Mutations at an antibody interface with a GspE N-terminal domain

The starting design is an antibody Fv modelled with loops from both chains resting on a largely helical face of its target, a bacterial type II secretion system protein GspE N-terminal domain-containing protein. All structures and outcomes here are computed, and none comes from an assay. Numbering runs sequentially along each chain.

Target: MVIRHREIRLGAKAVEKGLITAAQLGKAVSMQMKEDLLGEKRRLIGEILVEMGFMNQLQIEEVLQAQRNKKEVDLYDETPR

Starting design: VH: QVQLVQSGAEVKKPGSSVKVSCKASGGNSKIGLISWVRQAPGQGLEWMGWIAASVDNTNYAQKFQGRVIITADESSNTAYMELNSLKSEDTAVYYCAKGIVVLSSPDRPTVFGILAIWGQGTMVTVSS VL: DIVLTQTPLSLPVSLGDQASISCRSSQSLELSPGNYNLHWYLQKPGQSPKLLIYKASTRASGVPDRFSGSGSGTDFTLKISRVEAEDLGVYFCSQNLQNGRYTFGAGTKLELK

Co-folded model of the target and the binder:
Amino acid sequence: MVIRHREIRLGAKAVEKGLITAAQLGKAVSMQMKEDLLGEKRRLIGEILVEMGFMNQLQIEEVLQAQRNKKEVDLYDETPR
Amino acid sequence: QVQLVQSGAEVKKPGSSVKVSCKASGGNSKIGLISWVRQAPGQGLEWMGWIAASVDNTNYAQKFQGRVIITADESSNTAYMELNSLKSEDTAVYYCAKGIVVLSSPDRPTVFGILAIWGQGTMVTVSS
Amino acid sequence: DIVLTQTPLSLPVSLGDQASISCRSSQSLELSPGNYNLHWYLQKPGQSPKLLIYKASTRASGVPDRFSGSGSGTDFTLKISRVEAEDLGVYFCSQNLQNGRYTFGAGTKLELK
Repeated sequence: MVIRHREIRLGAKAVEKGLITAAQLGKAVSMQMKEDLLGEKRRLIGEILVEMGFMNQLQIEEVLQAQRNKKEVDLYDETPR
Repeated sequence: QVQLVQSGAEVKKPGSSVKVSCKASGGNSKIGLISWVRQAPGQGLEWMGWIAASVDNTNYAQKFQGRVIITADESSNTAYMELNSLKSEDTAVYYCAKGIVVLSSPDRPTVFGILAIWGQGTMVTVSS
Repeated sequence: DIVLTQTPLSLPVSLGDQASISCRSSQSLELSPGNYNLHWYLQKPGQSPKLLIYKASTRASGVPDRFSGSGSGTDFTLKISRVEAEDLGVYFCSQNLQNGRYTFGAGTKLELK
């Protein structure tokens, strides 16, 4: 299974940091899954969050930098909400 | 590659409205993120707003808030910009432009919404 | 809104000259260290704008290496090492840092002496 762990953890990290709510993340994840089901090009969760207006580019970069500090840990069995 | 094709030139009277279309075609042609940018004769570029069609979200420049309506029809891959209560200073070429996300790696966006693909422009002339 | 100030507004050149165009921002355009939300477009006479450079220094696909961008924070520069006839037109800097809201500089017209 090819999985984009950094995308999932970006959403979870953003909720943890209080930048978005779990409900907002849920909407973005639902859109991403809908695009997959329709056979469309799958977009990154950060792109969807920015388009939905739930995050901006500075907030995305803040979360991505926090993930770099932990990028050797790939916790496949822990899925964010 | 994706192309944006706009509707033809328009001549309008003050107080009326104009609706310009922008159709995406070719390549992987979903309409996506579309900005509208205008340019009065001899002047610079002025951003009016964008629509993120897939999530039905819009953002308008403050100058145009209340006068501009940006919409999209994903089934026809077409975005629209409607400008109401036209004045002579609204005489301009109106461009649509598609914003893209650039990735630094397959999983990492590095810049959002750069205007990589532009329509040919639509001249709107507002005169009495 | 973030104001971008371009200088000069008109830049007369001879073919083969080096050209340099400045863009100054009212606020920092830094996303993270080394990453700047500042983009350059060229509008040739009678044409739509075309992306030249994004993130201050990265050339768009198909853009010749005689174009280079540099700068940081609030001060950015576009350089053309040897101006060719196809480079004539109006250059705009742009940003979309604040919630995807775009602004443009007023433009610099690169024209023959």

Heavy K30 forms a salt bridge with target E40, heavy V55 and N57 meet target M52, and CDR-H3 reaches across target L44, E47, E61 and L64. The light chain gathers around target N56, Q57, L58 and E61. Each variant is made from, and compared with, the best design so far, the incumbent.

The predicted outcome of heavy N57→S is a large loss of binding. In CDR-H2, the asparagine hydrogen-bonds to the backbone of target M52. The variant cannot be placed reliably, but serine may be too short to make that bond. The starting design stays.

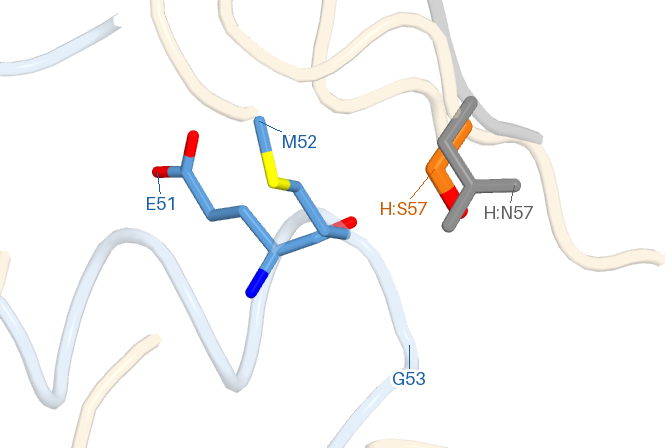
Heavy N57→S laid onto the earlier pose near target E51, M52 and G53, with the old side chain gray, the new one orange and the target blue. These views use one predicted model apiece and draw its polar contacts as dashes; the text goes by what most predictions agree on, which may be fewer bonds.

If the binder undergoes heavy R108→G/light L31→I, its complex is expected to form less readily. The arginine pairs with target E61 and touches L64, while the leucine lies against target Q57 and L58. Glycine removes a charge and isoleucine moves a branch point, but the pose is uncertain and neither can be blamed alone.

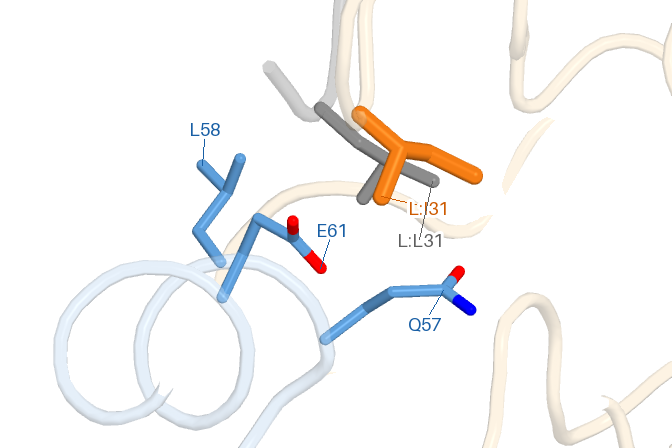
Light L31→I beside target Q57, L58 and E61.

The heavy F112→W variant seems, in the model, to bind less strongly than the incumbent. This CDR-H3 phenylalanine only grazes target Q57, and tryptophan yields no dependable pose, so the contacts leave the loss unexplained.

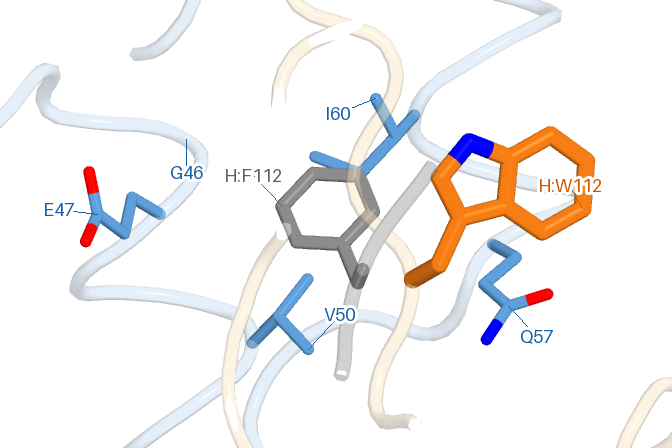
Heavy F112→W near target E47, V50, Q57 and I60.

For heavy F112→D/light L97→E, predicted affinity declines. Both mutations replace hydrophobic groups with acids, one where light L97 meets target L58. Added negative charge may suit this glutamate-rich face poorly, although the model settles on no clear arrangement.

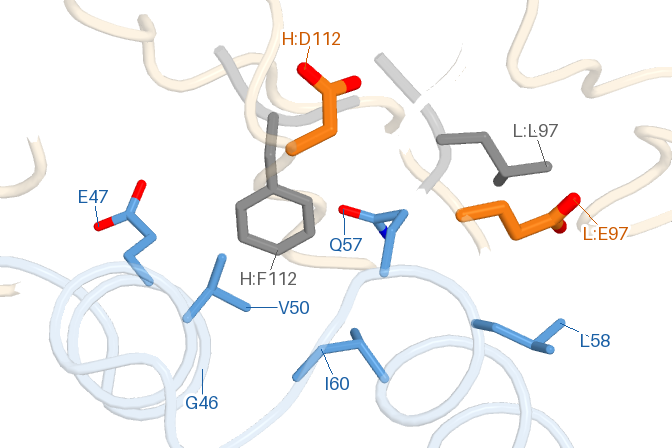
Light L97→E and heavy F112→D near target E47, V50, Q57 and L58.

The heavy L33→Q variant is predicted to gain a great deal of affinity. In CDR-H1, leucine only brushes target E51, whereas glutamine hydrogen-bonds to its backbone. The amide probably satisfies a polar group that leucine cannot. This variant becomes the incumbent.

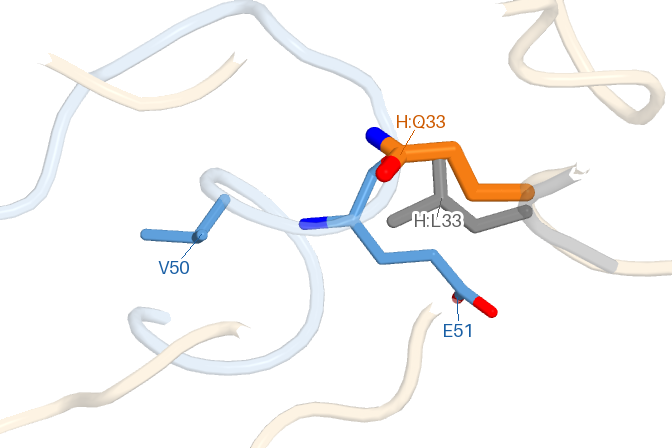
Heavy L33→Q beside target V50 and E51, with the old binder laid onto the new pose.

The computed outcome of light N99→D is no real change in binding. In the incumbent, this CDR-L3 asparagine has only marginal contact with target N56, as does the aspartate that replaces it. The position appears peripheral, and the mutation is not kept.

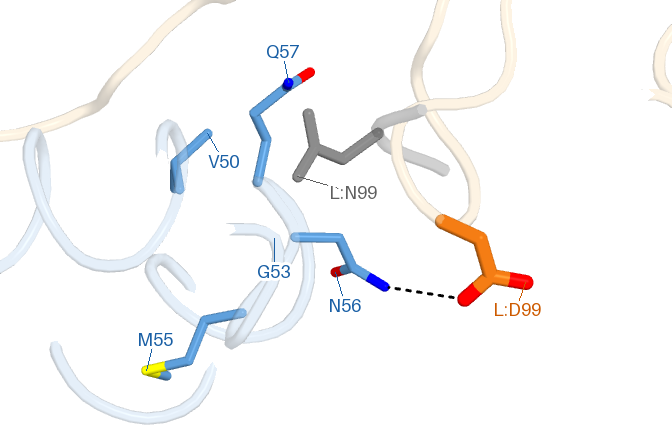
Light N99→D near target G53, N56 and Q57.

With heavy R108→N/G113→Y, the complex is expected to form less readily. Asparagine gives up the salt bridge to target E61 and just reaches target R68. Tyrosine keeps the backbone hydrogen bond to target Q57 and adds contact with V50, but heavy V101 and L103 lose contacts along the target's E47–E51 stretch. Either the lost bridge or the disturbed CDR-H3 packing could account for the decline.

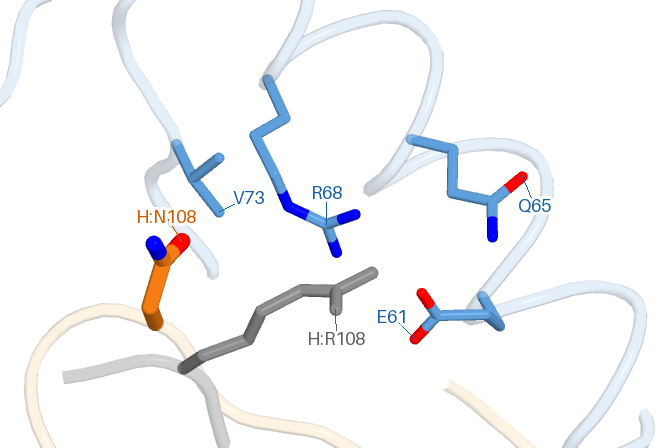
Heavy R108→N near target E61, Q65 and R68.

The heavy V111→E/light L31→R variant appears to bind far less strongly in the prediction. Valine sits against target V50 and I60, and glutamate abandons both. Arginine gives up target L58 but gains a hydrogen bond to Q57 and a salt bridge with E61. The pose shifts, and heavy V101 and L103 again lose contacts. The new polar bonds plausibly fail to repay the lost hydrophobic fit.

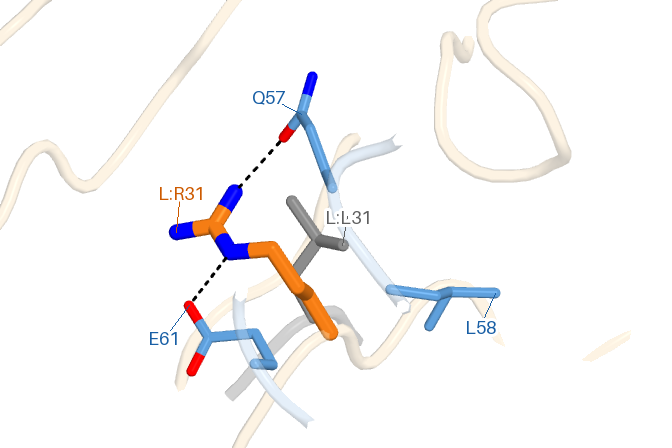
Light L31→R beside target Q57, L58 and E61.

For light L97→F, predicted affinity does not depart from the incumbent's. Both side chains rest on target L58, suggesting that either hydrophobic group serves and extra bulk adds little. Leucine is retained.

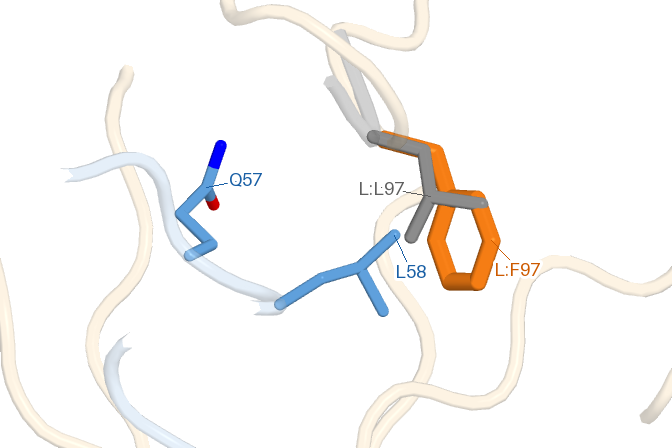
Light L97→F beside target Q57 and L58.

The heavy Q33→Y/V111→H variant is expected to lose much of its affinity. It replaces both the amide bonded to the target E51 backbone and the valine against target V50 and I60. Bulky rings may fit these sites poorly, but no trustworthy pose emerges and their effects cannot be separated.

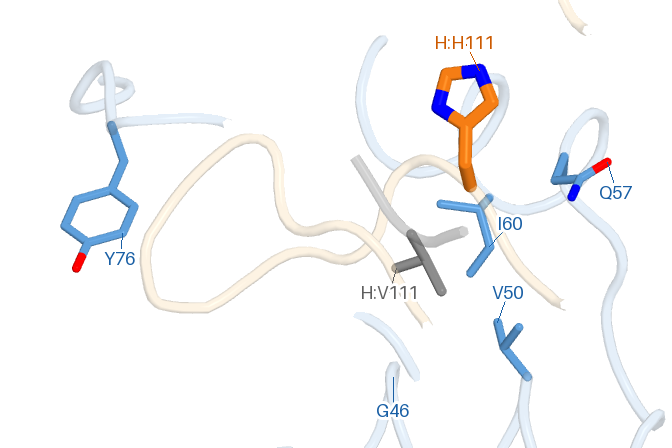
Heavy V111→H near target V50, Q57 and I60.

The modelled outcome of heavy V101→T/light N99→D is essentially unchanged binding. Threonine keeps the valine's contact with target E47 but loses V50 and E51, and light D99 remains marginal. Heavy T110, V111 and G113 shed contacts while heavy F112 gains others, so a rearranged CDR-H3 may compensate. The incumbent stands.

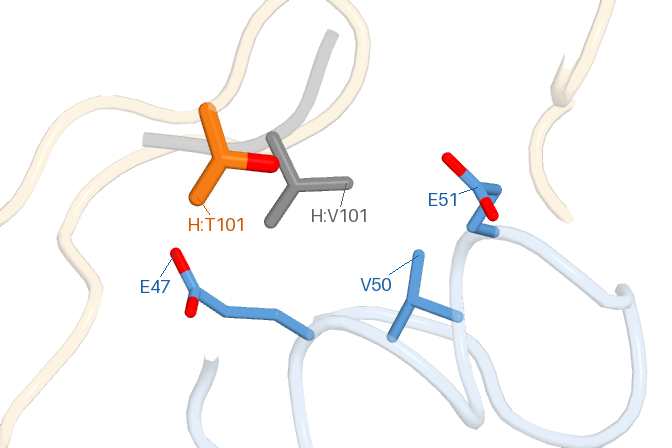
Heavy V101→T beside target E47, V50 and E51.

If the binder undergoes heavy P109→G/G113→K, its complex is predicted to form more readily. Position 109 has little target contact before or after. Lysine preserves the backbone hydrogen bond to target Q57 and lies against V50, which heavy V101 relinquishes. The earlier tyrosine also reached V50, so that contact alone does not ensure a gain. Lysine's flexibility and charge may help, as may a looser loop with glycine. Both mutations enter the new incumbent.

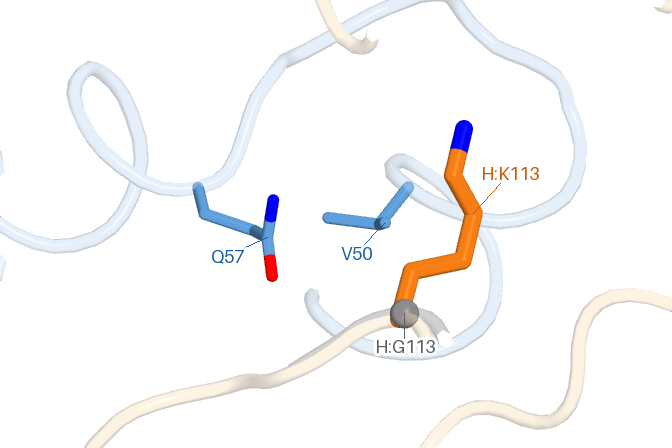
Heavy G113→K beside target V50 and Q57.

It seems from the model that heavy A52→F/light N96→S binds far less strongly. Phenylalanine extends the alanine's contact with target M52 to M31 and E51. Serine still hydrogen-bonds to target Q57, but the backbone bond from that position disappears. Light N37 also loses its bond to Q57, and light S32 leaves target E61. The light chain's grip may be loosened by the shorter serine, the larger ring, or both.

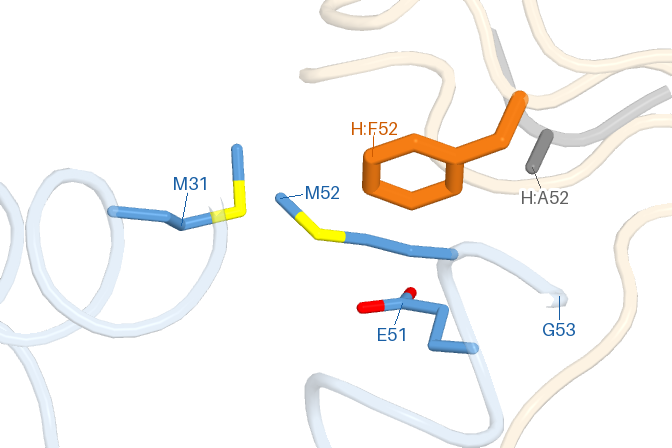
Heavy A52→F among target M31, E51, M52 and G53.

For heavy S104→A, computed affinity stays level. Neither residue contacts the target consistently, which probably explains the indifference, although light L31 gains a contact with target E61. The mutation is not carried forward.

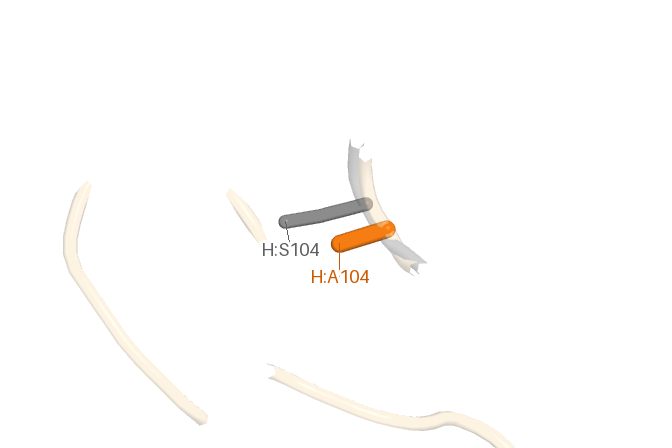
Heavy S104→A, with no target residue close enough to be drawn.

The heavy G32→R/W50→H variant is predicted to lose affinity heavily. Where glycine skims target E51, arginine rests against it and forms salt bridges with target E35 and E40, but also approaches the like-charged R43. Histidine loses the tryptophan's contact with target G53, and light S32 again leaves target E61. Repulsion and lost packing may together outweigh the new bridges.

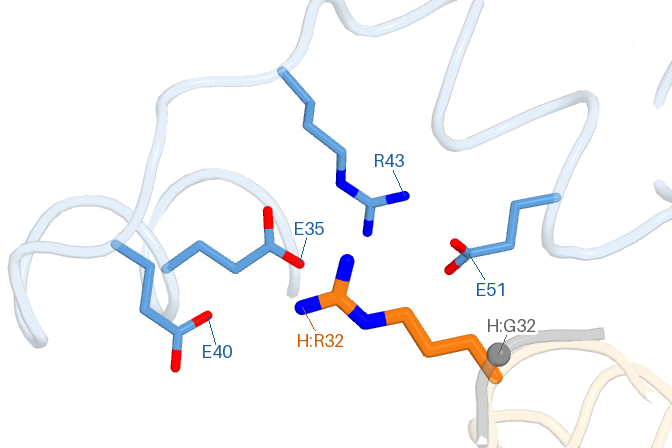
Heavy G32→R among target E35, E40, R43 and E51.

The best design overall carries heavy L33→Q/P109→G/G113→K. It has a confidently modelled interface and is predicted to bind far better than the start.

Final design: VH: QVQLVQSGAEVKKPGSSVKVSCKASGGNSKIGQISWVRQAPGQGLEWMGWIAASVDNTNYAQKFQGRVIITADESSNTAYMELNSLKSEDTAVYYCAKGIVVLSSPDRGTVFKILAIWGQGTMVTVSS VL: DIVLTQTPLSLPVSLGDQASISCRSSQSLELSPGNYNLHWYLQKPGQSPKLLIYKASTRASGVPDRFSGSGSGTDFTLKISRVEAEDLGVYFCSQNLQNGRYTFGAGTKLELK

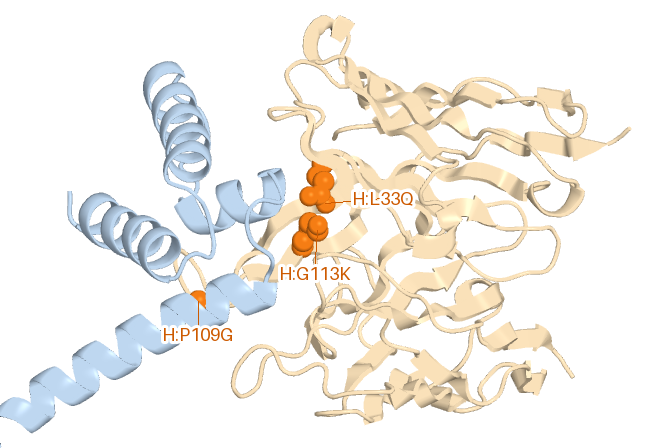
The final complex, with the target pale blue, the binder pale orange and the side chains that differ from the start as orange spheres.

Against this target, the predictions favor amides that hydrogen-bond to its backbone: heavy Q33 at target E51, and heavy N57 at target M52 and G53. Single mutations support both. They also favor phenylalanine over tryptophan at heavy 112, and the pairing of glycine at heavy 109 with lysine at heavy 113. With evidence mostly from combined mutations, they favor a compact hydrophobic residue at heavy 111 against target V50 and I60, alanine at heavy 52 beside target M52, and tryptophan at heavy 50 over target G53. Light N37 and N96 supply hydrogen bonds to target Q57, while light L31 and either leucine or phenylalanine at light 97 cover target L58.

Heavy 104 and light 99 tolerate the small changes tried. Both variants replacing heavy R108 fare worse, although its salt bridge is not among the final design's main contacts. The predictions argue against shortening heavy N57, putting polar or charged groups at heavy 111, and pursuing new salt bridges or bulk at the expense of existing packing and hydrogen bonds.